# Designing a minibinder against a Lentzea PspA/IM30 family protein

The target was a PspA/IM30 family protein from Lentzea, possibly a single domain of it.

Target sequence: MLDLIATQALVERAQADAQKEVSRYKARIDNAPTLARDELGKEYLPQIEGLQADITTITQERDQAHARIEKLGVAVSLGIPLKNAATFAELLQGSNPDEYEAHAEHLLELFRKAGR

Starting binder sequence: SNYQILPNITRAELRELVISMSEWVREEEAEEEEEEEEEEEEEEEISEEAVEAVMQTIIDEMEAAQQQ

The predicted pose of the binder on its target:
């Protein structure tokens, strides 16, 4: 004949064990986003850093090409013969087309004096 | 040192540019003159000393700009 008290004790232990198991699964669920983020970081962070370096390089090359185009535009607008325009433009200094033009006038004055 | 300022131009290329541009500027000024002149115009070559001086001025200015 099972004692009613002993049966209740078995039930209470089973309920406590189930509660512990539920708590372990909840902790695993709560930590999953962090673990996934860490694992994705190991895979993608090197790629992100590489792409950022590439963007920096490409931006620098683009800015240099834009400056060369602006300098060439100044040389052409001044009527410099095309055979010399690219080389003359490479000599131009400054930060913007107005400064490039001012420098171009300086160089033209040097050339004018040499021709005299 | 002598990394000079190579804005992608060698010294020989700079010399050719200075000569060609100086001749071009001279021709542009000559086109503004009235003519009716008697035959006297003697063409003179651009002085080698003048070319070298202009080249050196350009090189010095590039070096100064790079040191900023």
């Amino acid at each position: 004949m099972l004692d009613l008290i002993a049966t209740q004790a078995l039930v209470e232990r089973a309920q406590a064990d189930a509660q512990k198991e539920v708590s372990r699964y909840k902790a695993r669920i709560d930590n999953a986003p962090t673990l996934a983020r860490d694992e994705l970081g190991k895979e993608y962070l090197p790629q992100i850093e590489g792409l950022q370096a590439d963007i920096t390089t490409i931006t620098q090359e683009r800015d240099q090409a834009h400056a060369r185009i602006e300098k060439l535009g100044v040389a052409v607008s001044l009527g410099i013969p095309l055979k010399n325009a690219a080389t003359f433009a490479e000599l131009l200094q400054g930060s913007n087309p107005d400064e490039y033009e001012a420098h171009a006038e300086h160089l033209l004055e040097l050339f004018r004096k040499a021709g005299r | 040192s002598n990394y000079q300022i190579l804005p992608n131009i060698t010294r020989a290329e700079l010399r050719e540019l200075v000569i060609s541009m100086s001749e071009w500027v001279r021709e542009e000024e000559a086109e503004e003159e009235e003519e009716e002149e008697e035959e006297e115009e003697e063409e003179e070559e651009i002085s080698e000393e003048a070319v070298e001086a202009v080249m050196q001025t350009i090189i010095d200015e590039m070096e100064a700009a790079q040191q900023q």

All structures and binding effects described here came from computational prediction, not from laboratory measurement.

## 1. Ile9 to Val, Val18 to Leu

The first candidate changed binder Ile9 to Val and Val18 to Leu, and predicted binding worsened. Val9, in a loop, still lay against target Glu90 and Leu91, and Leu18, in the first helix, still met target Phe111. Elsewhere the binder gained contacts around Glu90 and Leu91, but its Ile46, Val54 and Ile58 lost contact with target Ala114, Phe111 and Leu91, respectively. The larger Leu18 may have nudged neighboring side chains away. The starting design remained the current lead.

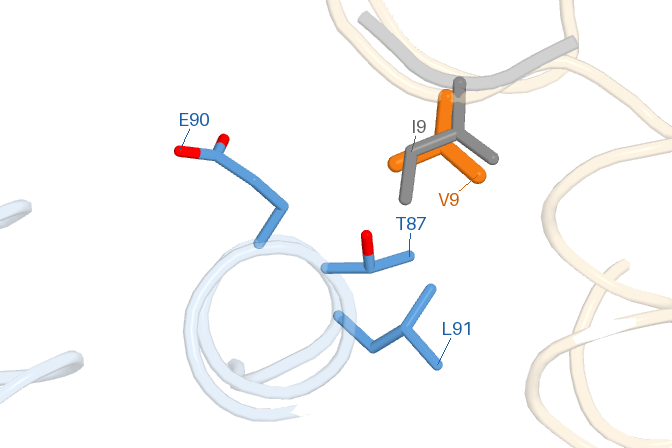
Binder Ile9 to Val beside target Thr87, Glu90 and Leu91, with the old side chain gray, the new one orange and target residues blue. Dashes in these pictures mark polar contacts in a single prediction; the text counts only contacts that most of the models share.

## 2. Leu14 to Phe, Leu17 to Ser

With binder Leu14 changed to Phe and Leu17 to Ser, the candidate was predicted to bind less tightly than the current lead. Both positions lay in the first helix. Phe14 kept the contact with target Leu91. Leu17 had spanned target Asn84, Thr87, Phe88 and Leu91, whereas Ser17 reached only Thr87. A small polar side chain probably left this largely hydrophobic patch poorly covered.

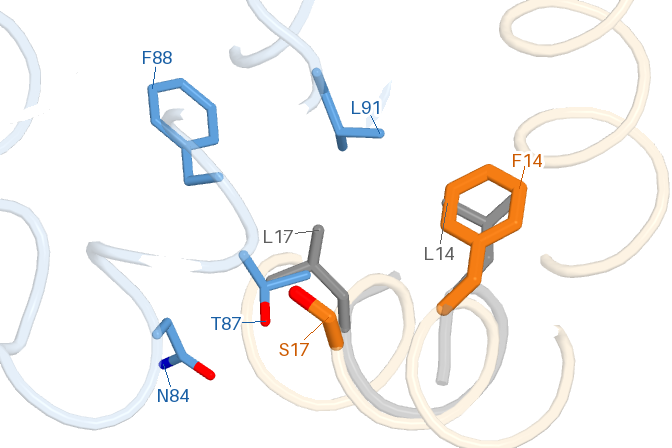
Binder Leu17 to Ser and Leu14 to Phe, with target Asn84, Thr87, Phe88 and Leu91.

## 3. Glu29 to Gln, Ile46 to Met

Introduced into the current lead, the binder edits Glu29 to Gln and Ile46 to Met loosened predicted binding. Glu29, in the first helix, had formed salt bridges with target Arg112 and Arg116, while uncharged Gln only grazed Arg112. In a loop, Met46 kept the contact with target Ala114 but lost Gly115. Either loss could have contributed.

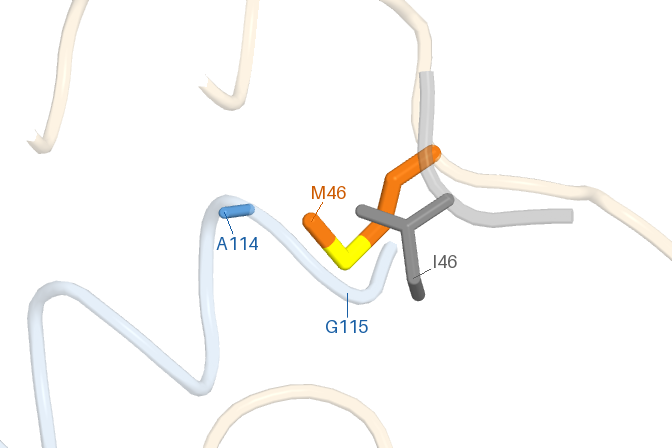
Binder Ile46 to Met, with target Ala114 and Gly115.

## 4. Ile9 to Val, Met21 to Phe, Glu29 to Arg

Changing binder Ile9 to Val, Met21 to Phe and Glu29 to Arg was strongly unfavorable for predicted binding. The complex could not be modelled reliably, so the new contacts were unknown. Met21, in the first helix, had nestled among target Ile80, Asn84, Phe88 and Phe111, where a rigid ring might not fit. Arg29 could also have been repelled by the target's arginines. Both explanations remained conjecture.

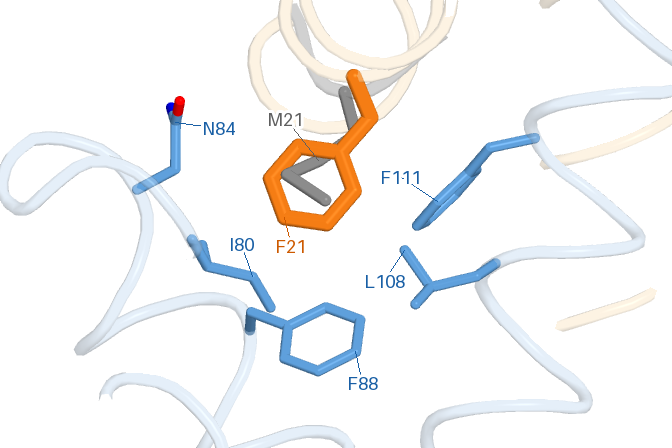
Binder Met21 to Phe, with target Ile80, Asn84, Phe88, Leu108 and Phe111.

## 5. Leu17 to Trp, Arg26 to Thr

After binder Leu17 was changed to Trp and Arg26 to Thr, computed affinity decreased. Trp17 covered the same patch as leucine, reached target Phe111 and hydrogen-bonded to the backbone of target Asn84. However, binder Ile9 and Leu14 lost target Leu91, suggesting that the bulky ring displaced its neighbors. Further along the first helix, Thr26 lacked arginine's hydrogen bond to the backbone of target Gly115, and binder Ser22 lost its own to the Phe111 backbone.

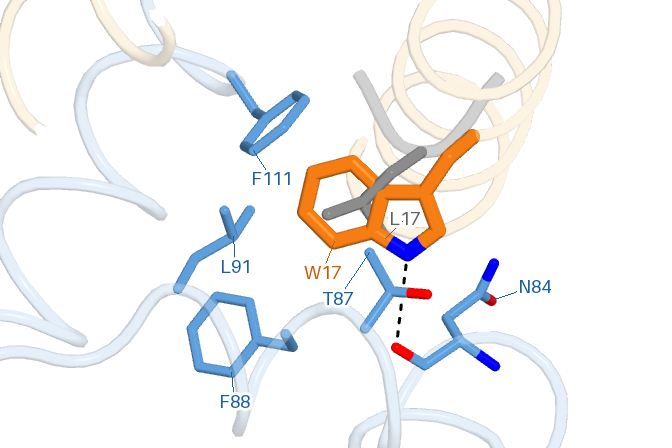
Binder Leu17 to Trp, with target Asn84, Thr87, Phe88, Leu91 and Phe111.

## 6. Leu17 to Met, Trp24 to Arg

This candidate changed binder Leu17 to Met and Trp24 to Arg, and modelled binding worsened. Met17 retained leucine's partners and added target Phe111. Trp24, in the first helix, had lain across target Gly79, Ile80 and Pro81, but Arg24 touched only Pro81. A broad aromatic face probably suited that loop better than a flexible, charged chain. Binder Met21 and Ile58 also lost target Phe88 and Phe111, respectively.

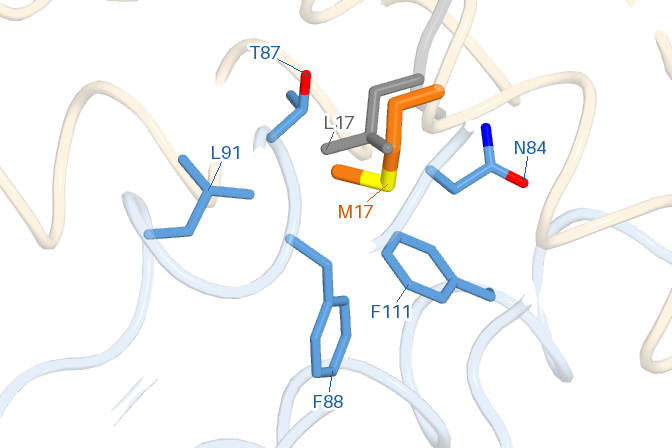
Binder Leu17 to Met, with target Asn84, Thr87, Phe88, Leu91 and Phe111.

## 7. Ser22 to Ile, Val25 to Leu, Glu39 to Ile

With binder Ser22 changed to Ile, Val25 to Leu and Glu39 to Ile, the candidate was predicted to bind more tightly than the current lead. In the first helix, Ile22 gave up serine's hydrogen bond to the backbone of target Phe111, but rested against both Phe111 and Ala114. Leu25 kept target Arg112 and extended to Phe111. Position 39, in the second helix, made no lasting target contact before or after.

Fuller hydrophobic coverage of Phe111 plausibly outweighed the lost hydrogen bond, although no edit was tested alone. All three were carried forward in the new lead.

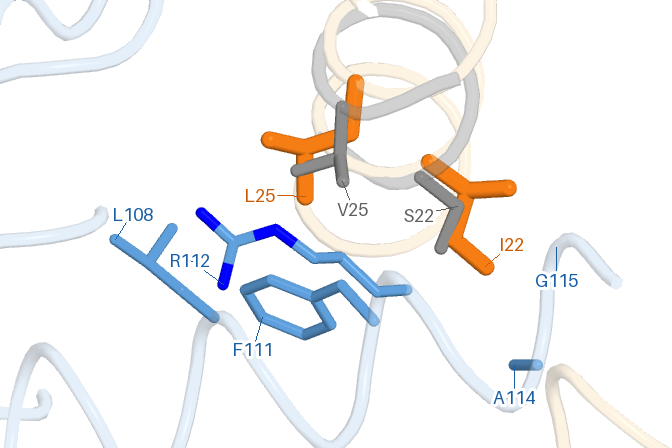
Binder Ser22 to Ile and Val25 to Leu, with target Leu108, Phe111, Arg112, Ala114 and Gly115.

## 8. Val18 to Glu, Ile22 to Met

Built into the current lead, the binder edits Val18 to Glu and Ile22 to Met weakened predicted binding. Glu18 still touched target Phe111, and Met22 added target Gly115 to Phe111 and Ala114, while binder Val54 lost target Leu110. Placing a carboxylate against a phenyl ring may have cost hydration without providing a polar partner. Like leucine earlier, glutamate may also have been too long here.

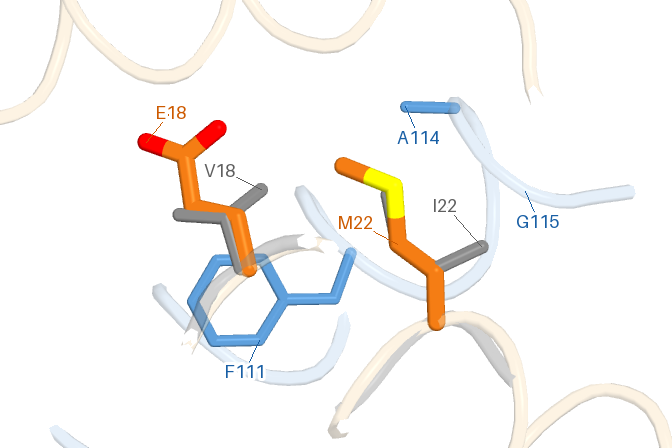
Binder Ile22 to Met and Val18 to Glu, with target Phe111, Ala114 and Gly115.

## 9. Arg26 to Tyr, Glu61 to Ile

Changing binder Arg26 to Tyr and Glu61 to Ile was unfavorable for predicted binding. Tyr26, like threonine before it, did not replace the hydrogen bond to the backbone of target Gly115. Glu61, in the third helix, had lain against target His106 and hydrogen-bonded to it, whereas Ile61 merely brushed target His103. The loss of these polar links was a likely cause.

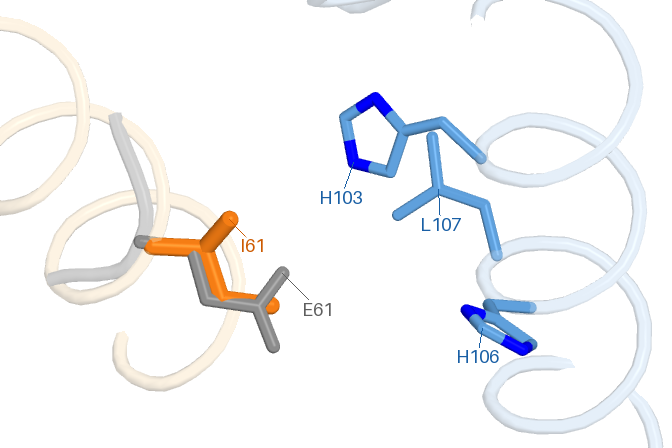
Binder Glu61 to Ile, with target His103, His106 and Leu107.

## 10. Leu6 to Met, Ser20 to Gln, Ile58 to Lys

When binder Leu6 became Met, Ser20 became Gln and Ile58 became Lys, computed affinity fell. Met6, in a loop, firmed up a marginal contact with target Leu91. Gln20, in the first helix, touched target Asn84 without serine's hydrogen bond. Ile58, in the third helix, had sat against target Leu91, Leu107 and Phe111, but Lys58 made no stable contact. A charged side chain was probably a poor match for that hydrophobic cluster.

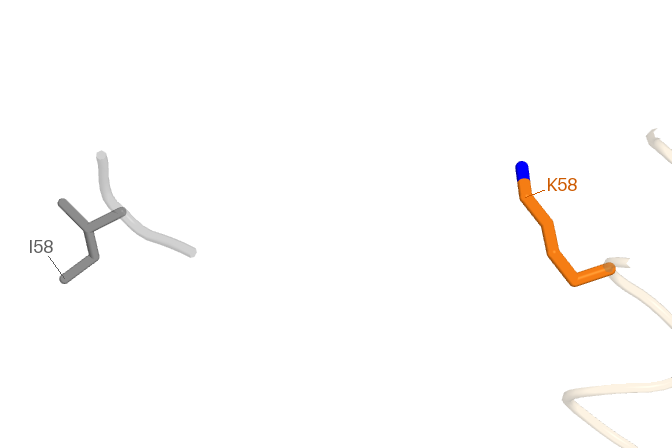
Binder Ile58 to Lys, with the old binder laid onto the new pose and no target residue near enough to be drawn.

## 11. Leu14 to Pro, Met21 to Leu

This candidate changed binder Leu14 to Pro and Met21 to Leu, and predicted binding worsened sharply. Pro14 lost target Leu91 and, lacking a backbone amide hydrogen, may have disturbed the first helix. Leu21 kept target Phe88 and Phe111 but lost Ile80 and Asn84, and the hydrogen bond from binder Ser20 to Asn84 disappeared. Methionine's unbranched chain may have fitted best here, though neither of its replacements was tested alone.

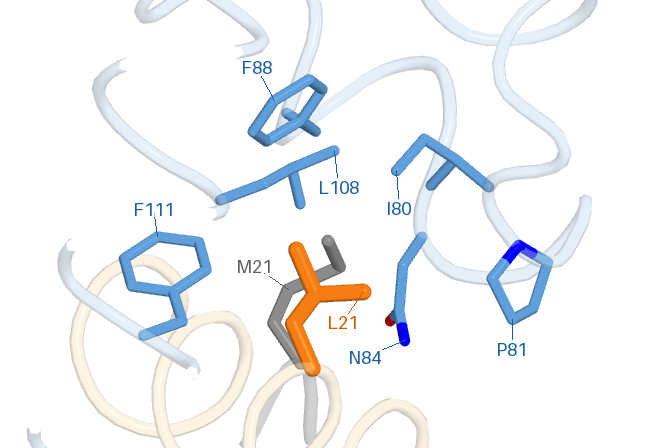
Binder Met21 to Leu, with target Ile80, Pro81, Asn84, Phe88, Leu108 and Phe111.

## 12. Leu17 to Glu, Ala50 to Ile, Glu61 to Leu

With binder Leu17 changed to Glu, Ala50 to Ile and Glu61 to Leu, the candidate was expected to bind less tightly than the current lead. Glu17 hydrogen-bonded to target Asn84 and the backbone of Phe88, but gave up hydrophobic contact with Phe88 and Leu91. In the third helix, Ile50 met target Ala114 as alanine had, while Leu61 lost the hydrogen bond to target His106. The new polar contacts apparently did not repay these losses.

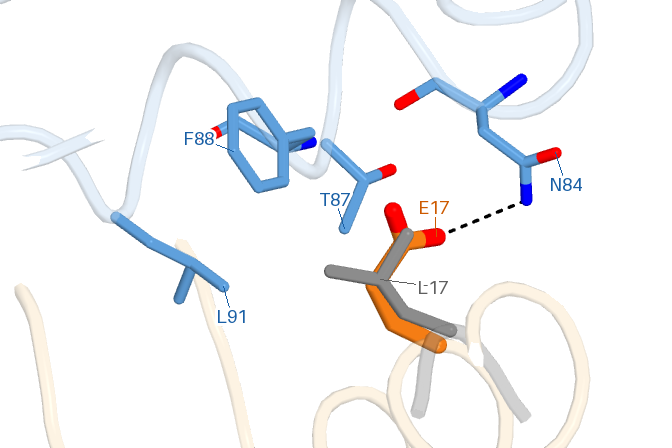
Binder Leu17 to Glu, with target Asn84, Thr87, Phe88 and Leu91.

## 13. Ser20 to Gly, Leu25 to Ile

Introduced together, the binder edits Ser20 to Gly and Leu25 to Ile roughly preserved predicted binding. Gly20 lost the hydrogen bond to target Asn84, suggesting that this bond was dispensable. Ile25 met target Phe111 and Arg112 just as leucine had, so either hydrophobic shape seemed acceptable. The current lead was retained.

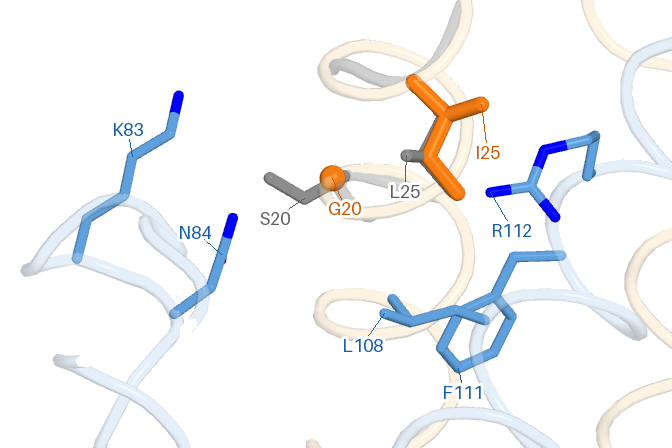
Binder Leu25 to Ile and Ser20 to Gly, with target Lys83, Asn84, Leu108, Phe111 and Arg112.

## 14. Ile5 to Val, Glu35 to Thr

Changing binder Ile5 to Val and Glu35 to Thr was favorable for predicted binding. Both positions lay in loops, and neither held a steady target contact before or after. Elsewhere, binder Val54 lost target Leu110. The contacts did not explain the gain. Both edits were carried forward in the new lead.

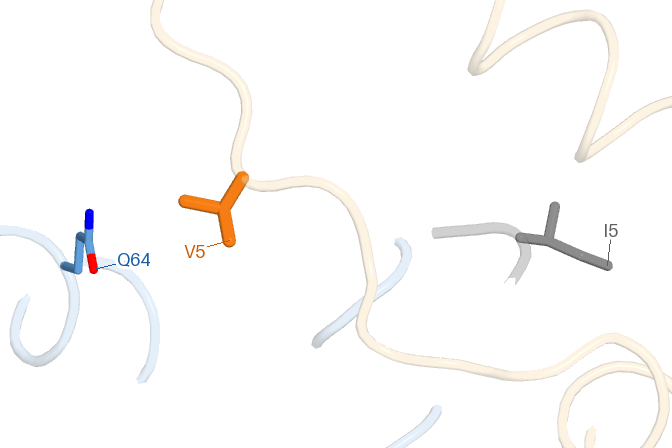
Binder Ile5 to Val, with the old binder laid onto the new pose and target Gln64 drawn.

## 15. Pro7 to Ala, Ile9 to Leu, Glu29 to Leu

After binder Pro7 was changed to Ala, Ile9 to Leu and Glu29 to Leu, computed affinity was roughly maintained. Ala7 lost a faint loop contact with target Glu90, and Leu9 kept target Thr87 but released Glu90 and Leu91. Leu29 gave up the salt bridge to target Arg116, while binder Val54 regained target Leu110. The salt bridge therefore seemed inessential in this background, a caution against blaming the third candidate's result on charge alone. The current lead stayed in place.

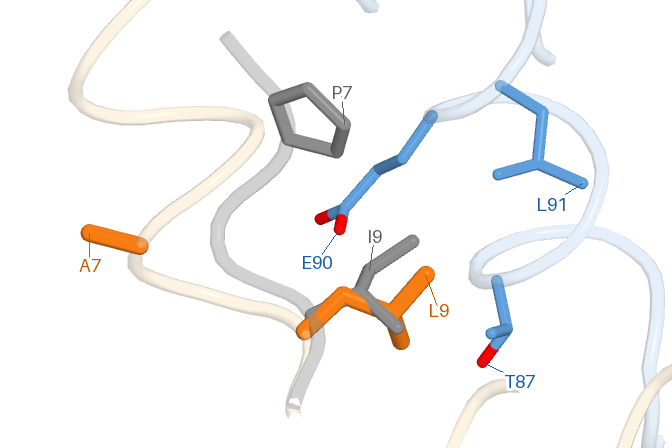
Binder Ile9 to Leu and Pro7 to Ala, with target Thr87, Glu90 and Leu91.

## 16. Glu34 to Gly, Thr57 to Glu

This candidate changed binder Glu34 to Gly and Thr57 to Glu, and predicted binding held about level. Loop position 34 had no steady target contact either way. In the third helix, Glu57 settled against target Leu110, which threonine had only skimmed, and binder Val54 regained it too. Binder Glu61 gained a hydrogen bond to target His103 but lay less closely against His106. These shifts may have offset one another, and neither edit was kept.

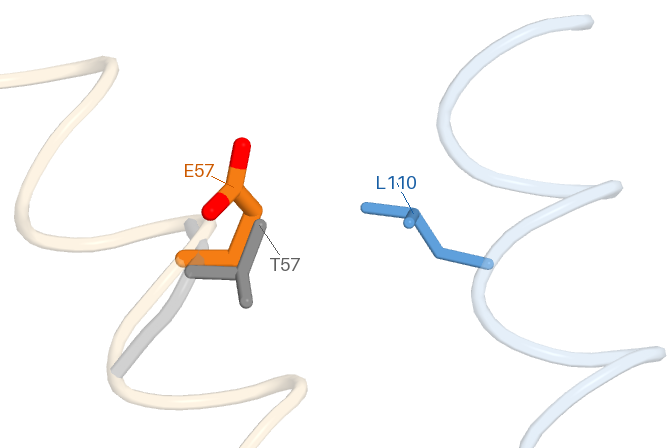
Binder Thr57 to Glu, with target Leu110.

## The final design and what the target favored

The best design was candidate 14, which carried Ile5 to Val, Ser22 to Ile, Val25 to Leu, Glu35 to Thr and Glu39 to Ile. It was predicted to bind far better than the starting design, with a confidently modelled interface.

Final binder sequence: SNYQVLPNITRAELRELVISMIEWLREEEAEEEETEEEIEEEEEEISEEAVEAVMQTIIDEMEAAQQQ

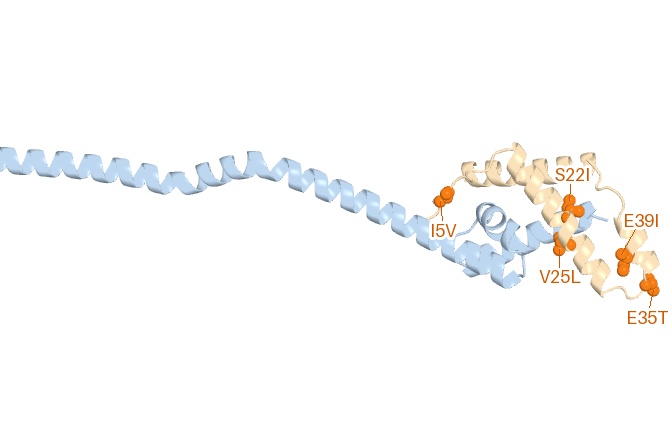
The whole final complex, with the target pale blue, the binder pale orange and side chains that differ from the start shown as orange spheres.

Because edits always came in groups, the preferences at individual positions were inferences. The predictions favored hydrophobic coverage of target Phe88, Leu91, Leu107 and Phe111 by the binder's first and third helices. Binder Leu14, Leu17, Val18, Met21 and Ile58 supplied this core, with Ile22 and either Leu or Ile at position 25 enclosing Phe111. Binder Trp24 provided a broad ring for the target loop from Gly79 to Pro81.

At the edges, the predictions favored keeping binder Arg26 for the target Gly115 backbone and binder Glu61 for target His106. The polar contacts of binder Ser20 and Glu29 appeared more negotiable. They argued against charged residues at binder positions 17, 18, 24 and 58, proline at 14, and replacing Leu17 or Met21 with either smaller or bulkier side chains.